Reading the interface between a minibinder and a LuxR family regulator

A histidine on one of the target's helices is the most distinctive residue of this site, its ring serving both as a hydrogen-bonding partner and as a surface for neighbouring side chains to rest against. The target is a LuxR family transcriptional regulator from Kibdelosporangium aridum, possibly just one domain of it, and the binder is a helical protein of 70 residues. Every structure here, like every gain, loss or neutral effect, is a computational estimate and has not been measured.

Target sequence: MELAALEDDTFLVRLVPARAHQPADRAAVLPDRTRPGTDGSMSKLWALWVHGLGRWTTGDRQQADWLTREALRTGRPLNDHWGTAHCLEILAWIAAAERNAERAARLLGAAARLWRSTGTSPSELRHLAPAHTLCQQRTRQALGDHTFTVLFGEGTTLTSEQAIAYALSHET

Starting binder sequence: MTRVEKVAKEKLDEFRAFSKKVRKKYPGKKTADKILRKKHRELVYKLFDEFLDVSASDVAEEILKRLEKE

Predicted complex (target, then binder):
């Protein structure tokens, strides 16, 4: 298979503590004026998402939300279902943590449709599985099983574009 | 150059070199894009395998800064 055969020899290196995010945020926003090519957008999407996950992990929900929304916007033209699902997960986690259980349920449903289209589950991804499970558990507890199932189901009916539009809306 | 800056540069340079090879070999945009999306998935998850999420966030922030200068 050509996808598996090209190159896979990457070395990971140790990292130091986080730097102030403001310069990176402005860098991430500026490409609207000089729209990066496809490769630049792929790199930007994942860098924004990784940074957003880090902010979520340290409890900075406002920055996690902003970074993840920027990742979602950056990835929108790429039609990257896997990348989109990753973004929808963090936004769902934030919504649940901020007691917007209805939004969390819809986002989880929208993400689930995208996960299915890639043949993957967040439960299989060790960096997502604990937060995903907690998000689903909290959201179900807050709404009750029936309401959760209805709103989750609404999420699963959204197309990829509709899911992105919903995620980027300012509605609670 | 700090360690975070070196890692960010190395990861970004690695992807760019890989992309150049892929786009030369597969000039069709759909095929090349699929391969490159898979490469990013691998790089992201390899980074997480070796570091706490906060440390990966520092590298990602530096990558974003470098993308701005382009």
């Amino acid at each position: 298979m050509e996808l598996a055969a090209l190159e896979d020899d990457t070395f990971l290196v140790r990292l130091v503590p986080a730097r102030a995010h403001q310069p990176a945020d402005r860098a991430a926003v500026l490409p609207d004026r000089t729209r990066p090519g496809t490769d630049g957008s792929m790199s930007k999407l994942w860098a924004l998402w990784v940074h957003g996950l880090g902010r979520w992990t340290t409890g900075d929900r406002q920055q996690a939300d902003w970074l993840t929304r920027e990742a979602l916007r950056t990835g929108r033209p790429l039609n990257d279902h896997w990348g989109t699902a990753h973004c929808l997960e963090i936004l769902a986690w934030i919504a649940a943590a901020e007691r917007n259980a209805e939004r969390a349920a819809r986002l989880l449903g929208a993400a689930a449709r995208l996960w299915r289209s890639t043949g993957t589950s967040p439960s299989e991804l060790r960096h997502l599985a604990p937060a995903h499970t907690l998000c689903q558990q909290r959201t179900r507890q807050a709404l009750g099983d029936h309401t959760f199932t209805v709103l989750f189901g609404e999420g699963t009916t959204l197309t990829s574009e509709q899911a992105i539009a919903y995620a980027l809306s300012h509605e609670t | 150059m700090t360690r975070v800056e070196k890692v960010a540069k190395e990861k970004l340079d690695e992807f760019r070199a890989f992309s150049k090879k892929v786009r030369k070999k597969y000039p069709g945009k759909k095929t090349a894009d699929k391969i490159l999306r898979k490469k990013h998935r691998e790089l992201v998850y390899k980074l997480f395998d070796e570091f706490l999420d906060v440390s990966a966030s520092d590298v990602a922030e530096e990558i974003l800064k470098r993308l701005e200068k382009e």

That histidine is the target's His51, and the binder's third helix meets it through Ser57, Ala60 and Glu61. The second helix runs from the target's Met42 past Trp46 to Trp49 and His127, while the first helix reaches the target's Asp39. Each variant is compared with the template, the best design so far, which at first is the starting binder.

The predicted effect of Leu47Glu on binding is negative. Neither side chain at this position in the binder's second helix keeps a steady contact with the target, so the contacts offer no explanation. The pose shifts, and a charge in place of a leucine may disturb the binder's own packing.

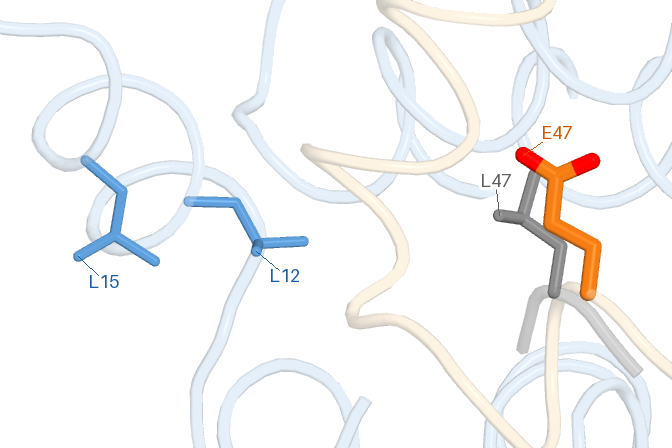
Leu47Glu near the target's Leu12 and Leu15, with the old side chain in gray, the new one in orange and target residues in blue. Each close-up shows one of several predicted models, with close polar atoms joined by dashes; the text counts only contacts that most of the models share.

When Asp33Ala and Glu50Gln are modeled together, the stability of the complex is about the same. Both lie in the second helix. Asp33 rests against the target's Met42, which alanine only grazes, and Gln50 brushes the target's Arg14 where glutamate had no steady partner. The aspartate seems dispensable, but the template stays as it is.

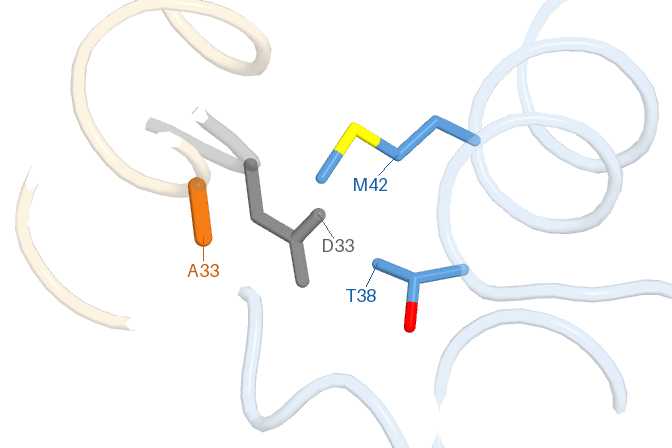
Asp33Ala with the target's Thr38 and Met42.

After Glu10Met and Glu50Ile, predicted binding of the target deteriorates. Neither glutamate, in the first and second helices respectively, has a steady target contact, and the variant cannot be placed on the target with confidence. Swapping charges for greasy side chains may be unhelpful here, but we cannot tell which mutation is responsible.

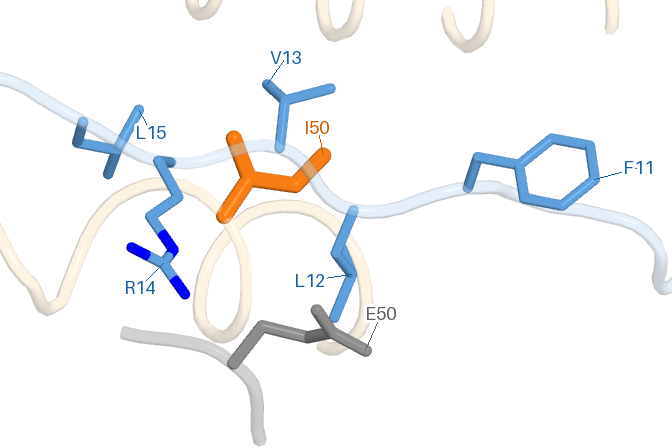
Glu50Ile laid onto the template's pose, near the target's Phe11 through Leu15.

Computed affinity following Asp33Phe turns out essentially unchanged. The ring keeps the contact with the target's Met42 and also reaches its Arg33 and Leu78, but the pose shifts and the binder's Arg37 loses Met42. The gain and loss may cancel, and the mutation is not kept.

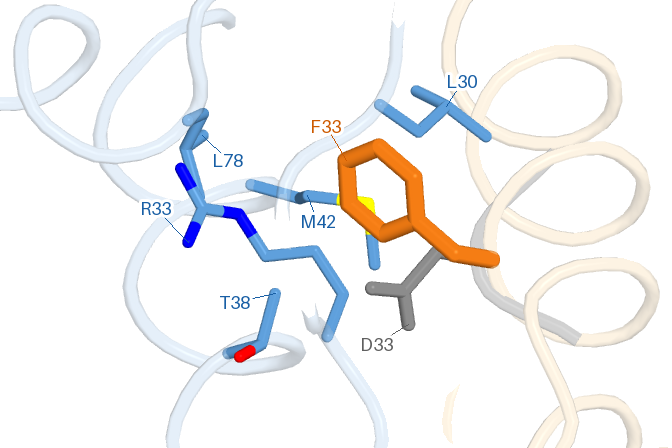
Asp33Phe with the old binder laid onto the new pose, among target residues including Arg33, Met42 and Leu78.

For Glu42Asp, the calculated change in binding is an increase. This mutation shortens a second-helix side chain by one carbon and keeps its charge. Neither form steadily touches the target, so although the pose shifts, the contacts leave the gain unexplained. This variant becomes the template.

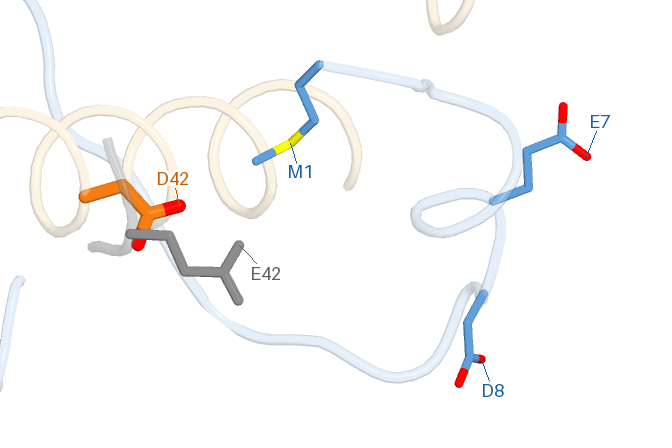
Glu42Asp near the target's Met1, Glu7 and Asp8.

If Phe15His is made, the binder is expected to bind much worse. Phe15, in the first helix, lies against the target's Asp39, whereas histidine loses that contact and only skims the target's Ser43. A smaller, more polar ring probably fills this space less well.

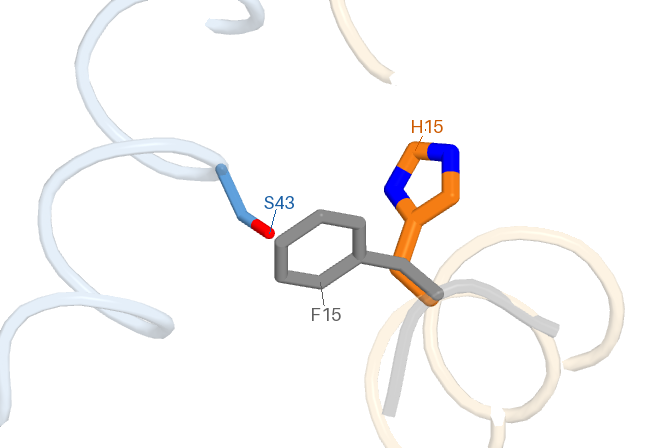
Phe15His and the target's Ser43, with the old binder laid onto the new pose.

The joint effect of Phe15Tyr and Leu67Trp on modeled binding is strongly negative. In the template, Phe15 meets the target's Asp39, and Leu67, near the end of the third helix, meets its Ser43 and Lys44. The variant yields no reliable pose. Both replacements add bulk at existing contacts, so crowding is plausible, though either could be the cause.

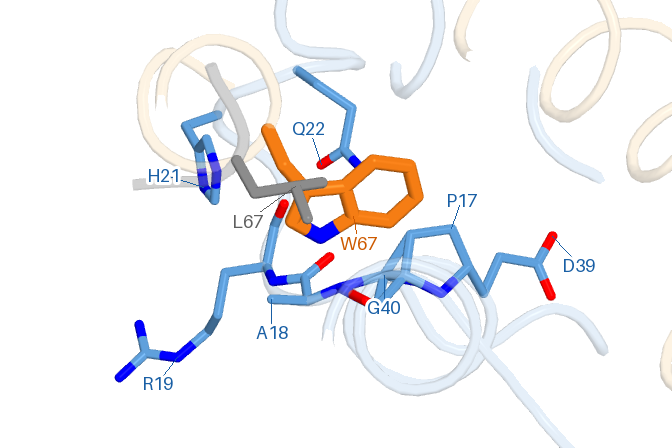
Leu67Trp laid onto the template's pose, near target residues including Arg19, His21, Asp39 and Gly40.

When His40Met is modeled, the complex is greatly stabilized. His40, in the middle of the second helix, touches the target's Met42, Ser43 and Trp46 and hydrogen-bonds to Ser43. Methionine gives up that bond and the Met42 contact but still nestles against Ser43 and Trp46, and in the shifted pose the binder's Phe15 picks up Met42.

A buried polar group must shed its water, and a hydrogen bond does not always repay that cost. A flexible, nonpolar side chain probably suits the space beside the tryptophan better. Met40 joins Asp42 in the template.

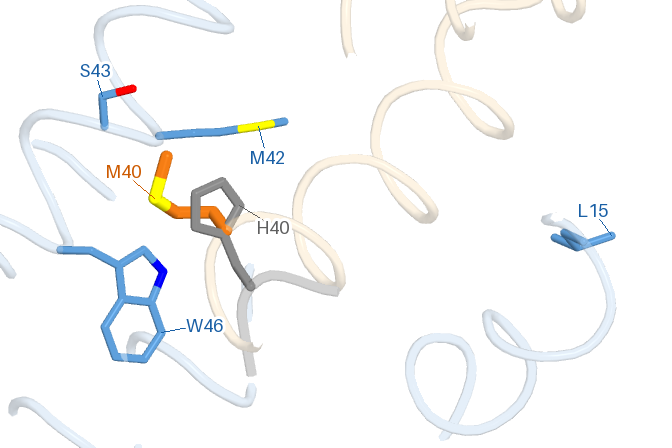
His40Met with the target's Leu15, Met42, Ser43 and Trp46.

With Arg23Glu and Ile35Thr, predicted binding remains comparable. Reversing the charge at position 23, in the first helix, removes a salt bridge to the target's Asp39, while position 35, in the second, has no steady contact either way. The binder's Ser19 now leans on Asp39, but its Lys29 loses a hydrogen bond to the target's Thr38 and its Asp33 leaves Met42. These peripheral contacts appear to be worth little, perhaps because water competes for them. The template is unchanged.

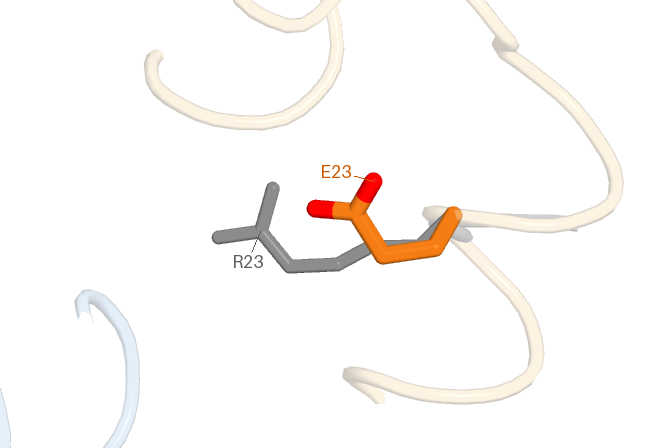
Arg23Glu with the old binder laid onto the new pose, where no target residue is close enough to be drawn.

Modeled affinity following Lys20Arg and Tyr26Leu comes out about level. Position 20 is in the first helix and position 26 in the loop after it, and neither engages the target steadily before or after. The binder's Ser57 gains a backbone hydrogen bond to the target's His51 without evident benefit, and neither mutation is carried forward.

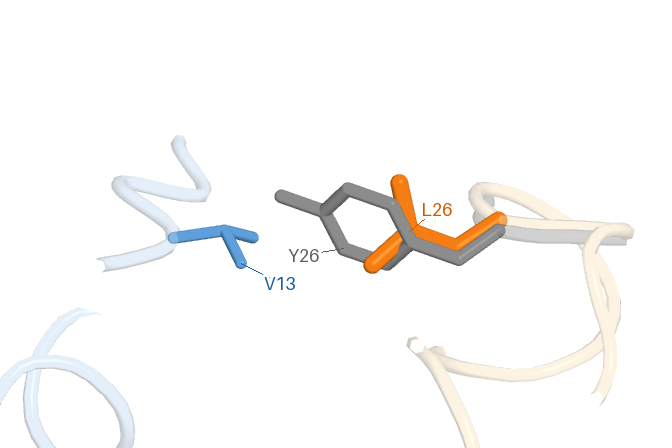
Tyr26Leu near the target's Val13, with the old binder laid onto the new pose.

For Lys21Glu with Ala60Arg, the computed change in binding is a large decrease. Lys21, in the first helix, has no steady target contact, but Ala60 tucks its methyl group against the target's Ala47, Val50 and His51. No trustworthy pose emerges. A long, charged arginine in so tight a space is the likelier culprit, although it is not tested alone.

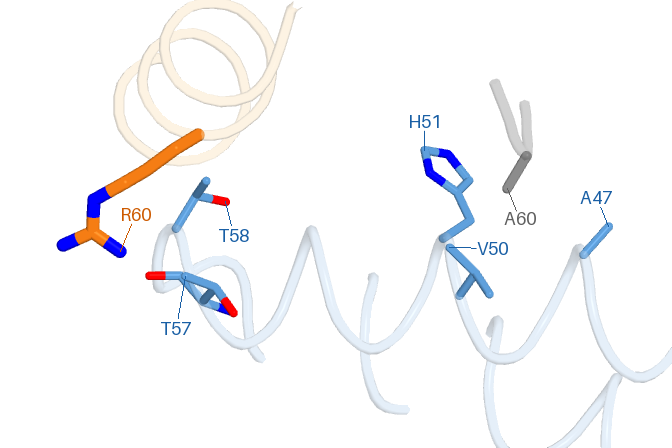
Ala60Arg laid onto the template's pose, among target residues including Ala47, Val50 and His51.

If Leu67Pro is made, the binder is predicted to hold the target far more weakly. The leucine's contacts with the target's Ser43 and Lys44 vanish, and the binder takes a different pose. Proline lacks the backbone hydrogen that a helix needs, so it may fray the end of the third helix as well as removing a useful side chain.

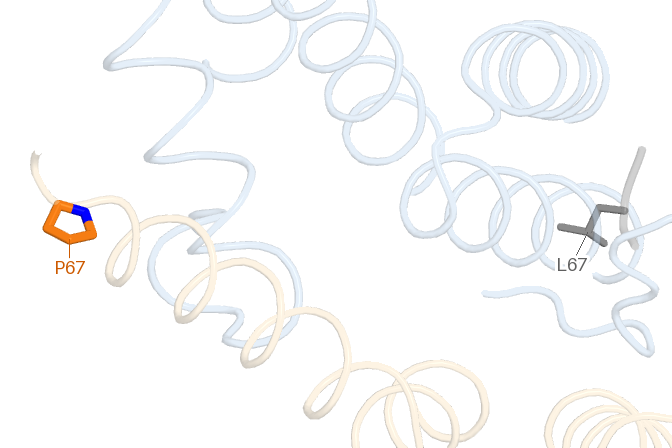
Leu67Pro with the old binder laid onto the new pose, where no target residue is near enough to be drawn.

Together, Leu12Gln and Glu61Arg have a negative effect on predicted binding. The binder's Leu12, in the first helix, just reaches the target's Ser43, and glutamine has no steady contact. Arg61 lies against the target's His51 much as glutamate did. These small differences do not settle whether the lost nonpolar side chain or the reversed charge is to blame.

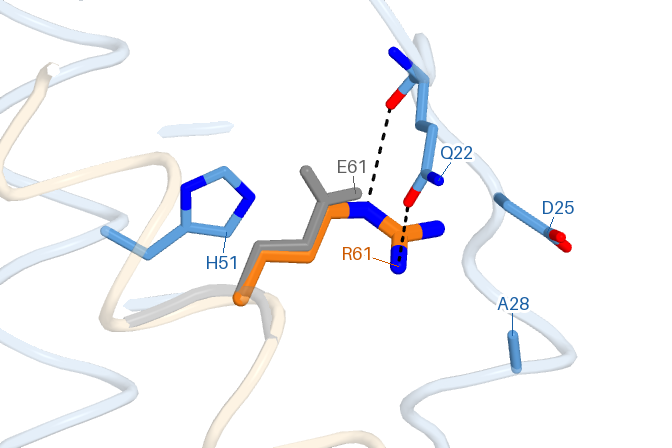
Glu61Arg with the old binder laid onto the new pose, near the target's Gln22, Asp25, Ala28 and His51.

When Arg23Met and Ala60Leu are modeled, the complex is severely destabilized. Methionine cannot form the salt bridge to the target's Asp39, leucine needs more room than alanine against its Ala47, Val50 and His51, and the binder has no dependable placement. Since an earlier variant gave up that salt bridge with little effect, suspicion falls on position 60. With both arginine and leucine appearing in much poorer variants, size is the likely problem.

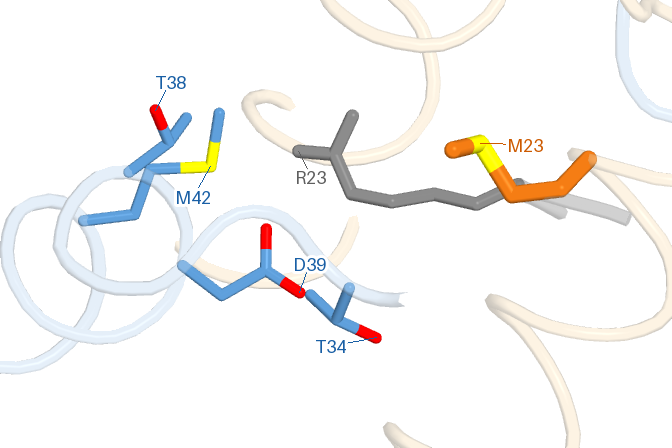
Arg23Met laid onto the template's pose, with the target's Thr34, Thr38, Asp39 and Met42.

After Phe48Leu and Asp53Val, computed binding improves greatly. Leu48, in the second helix, keeps the phenylalanine's contacts with the target's Trp49, Leu53 and His127 but lets go of Val50. At the start of the third helix, where aspartate had no steady partner, the binder's Val53 settles against the target's Leu53 and Thr57. As the pose shifts, the binder's Asp49 gains a hydrogen bond to the target's His127, and its Ser57 gains a backbone one to His51.

Valine plausibly extends the nonpolar interface, while the smaller leucine may let the surfaces fit together better. Neither is tested alone, so the credit belongs to the pair, and both enter the template.

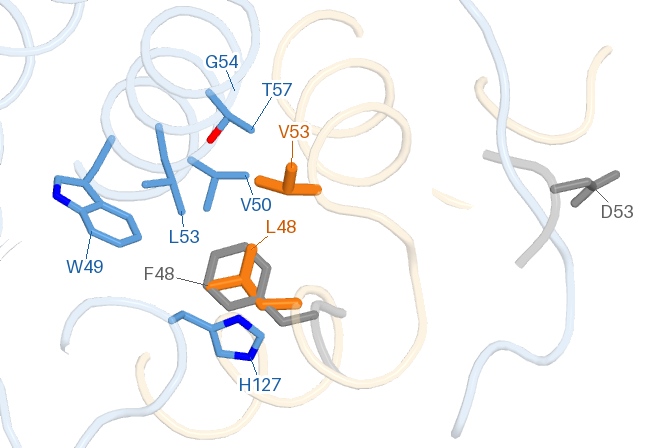
Phe48Leu and Asp53Val with the old binder laid onto the new pose, among target residues including Trp49, Leu53, Thr57 and His127.

Predicted affinity following Lys39Phe and Leu64Pro is far lower. Position 39, in the binder's second helix, has no steady contact in either form. Leu64 spans the target's Lys44, Ala47 and Leu48, whereas proline keeps only Ala47, and the binder's Ser57 loses hydrogen bonds to His51. A proline within the third helix probably distorts it, which would explain damage two turns away.

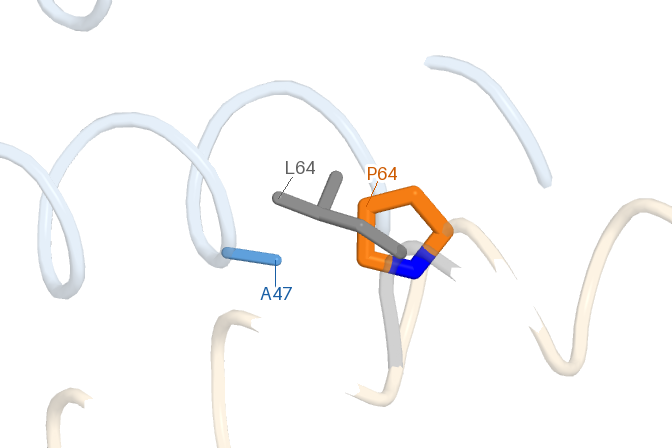
Leu64Pro and the target's Ala47, with the old binder laid onto the new pose.

For Asp42Asn with Ser57Glu, the calculated change in binding is a steep decrease. The binder's position 42 still has no steady partner. Glu57 keeps a hydrogen bond to the target's His51, touches His51, Gly54 and Arg55, and forms a salt bridge with Arg55, while the binder's Val54 reaches the target's His21. However, the hydrogen bonds to His51 that involve backbone atoms disappear, and the binder's Ala60 loses that histidine. The longer side chain may pry apart a close fit, though the lost charge at position 42 could also contribute.

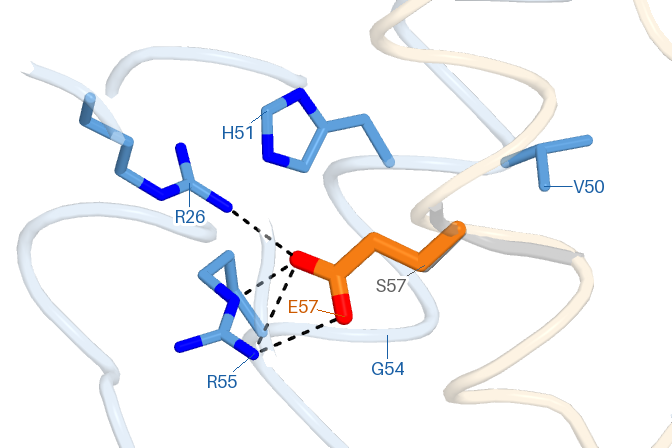
Ser57Glu with the old binder laid onto the new pose, near target residues including His51, Gly54 and Arg55.

The best design overall carries His40Met, Glu42Asp, Phe48Leu and Asp53Val. It is predicted to bind far better than the starting binder, and its interface is modeled with confidence.

Final binder sequence: MTRVEKVAKEKLDEFRAFSKKVRKKYPGKKTADKILRKKMRDLVYKLLDEFLVVSASDVAEEILKRLEKE

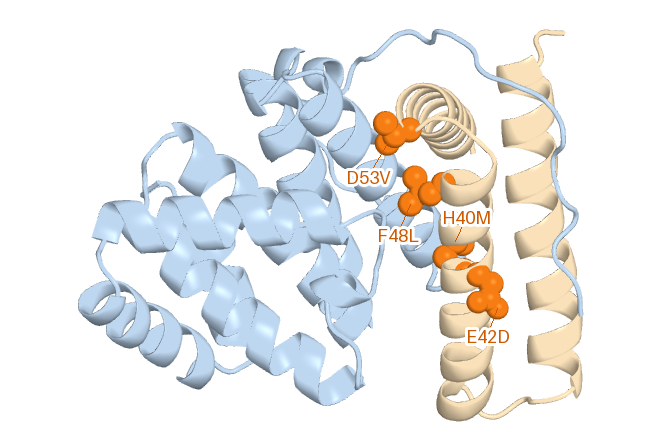
The whole final complex, with the target in pale blue, the binder in pale orange and side chains that differ from the start as orange spheres.

For this target, the predictions favor a close, largely nonpolar fit along the helix that runs from its Met42 to its Thr57. On the binder, that means phenylalanine at 15 beside the target's Asp39 and Met42, methionine at 40 against Trp46, and leucine at 48 paired with valine at 53 around the target's Leu53. Near the target's His51, they favor small residues, serine at 57 for hydrogen bonding and alanine at 60 for close approach, followed by leucines at 64 and 67 on an unbroken helix.

Binder positions 23 and 33 look tolerant, while Asp42 and Leu47 are preferred for reasons the contacts do not reveal. The predictions argue against histidine at 15 or 40, proline in the third helix and, less certainly because those mutations came in pairs, larger side chains at 57 and 60, even when they offer a new salt bridge.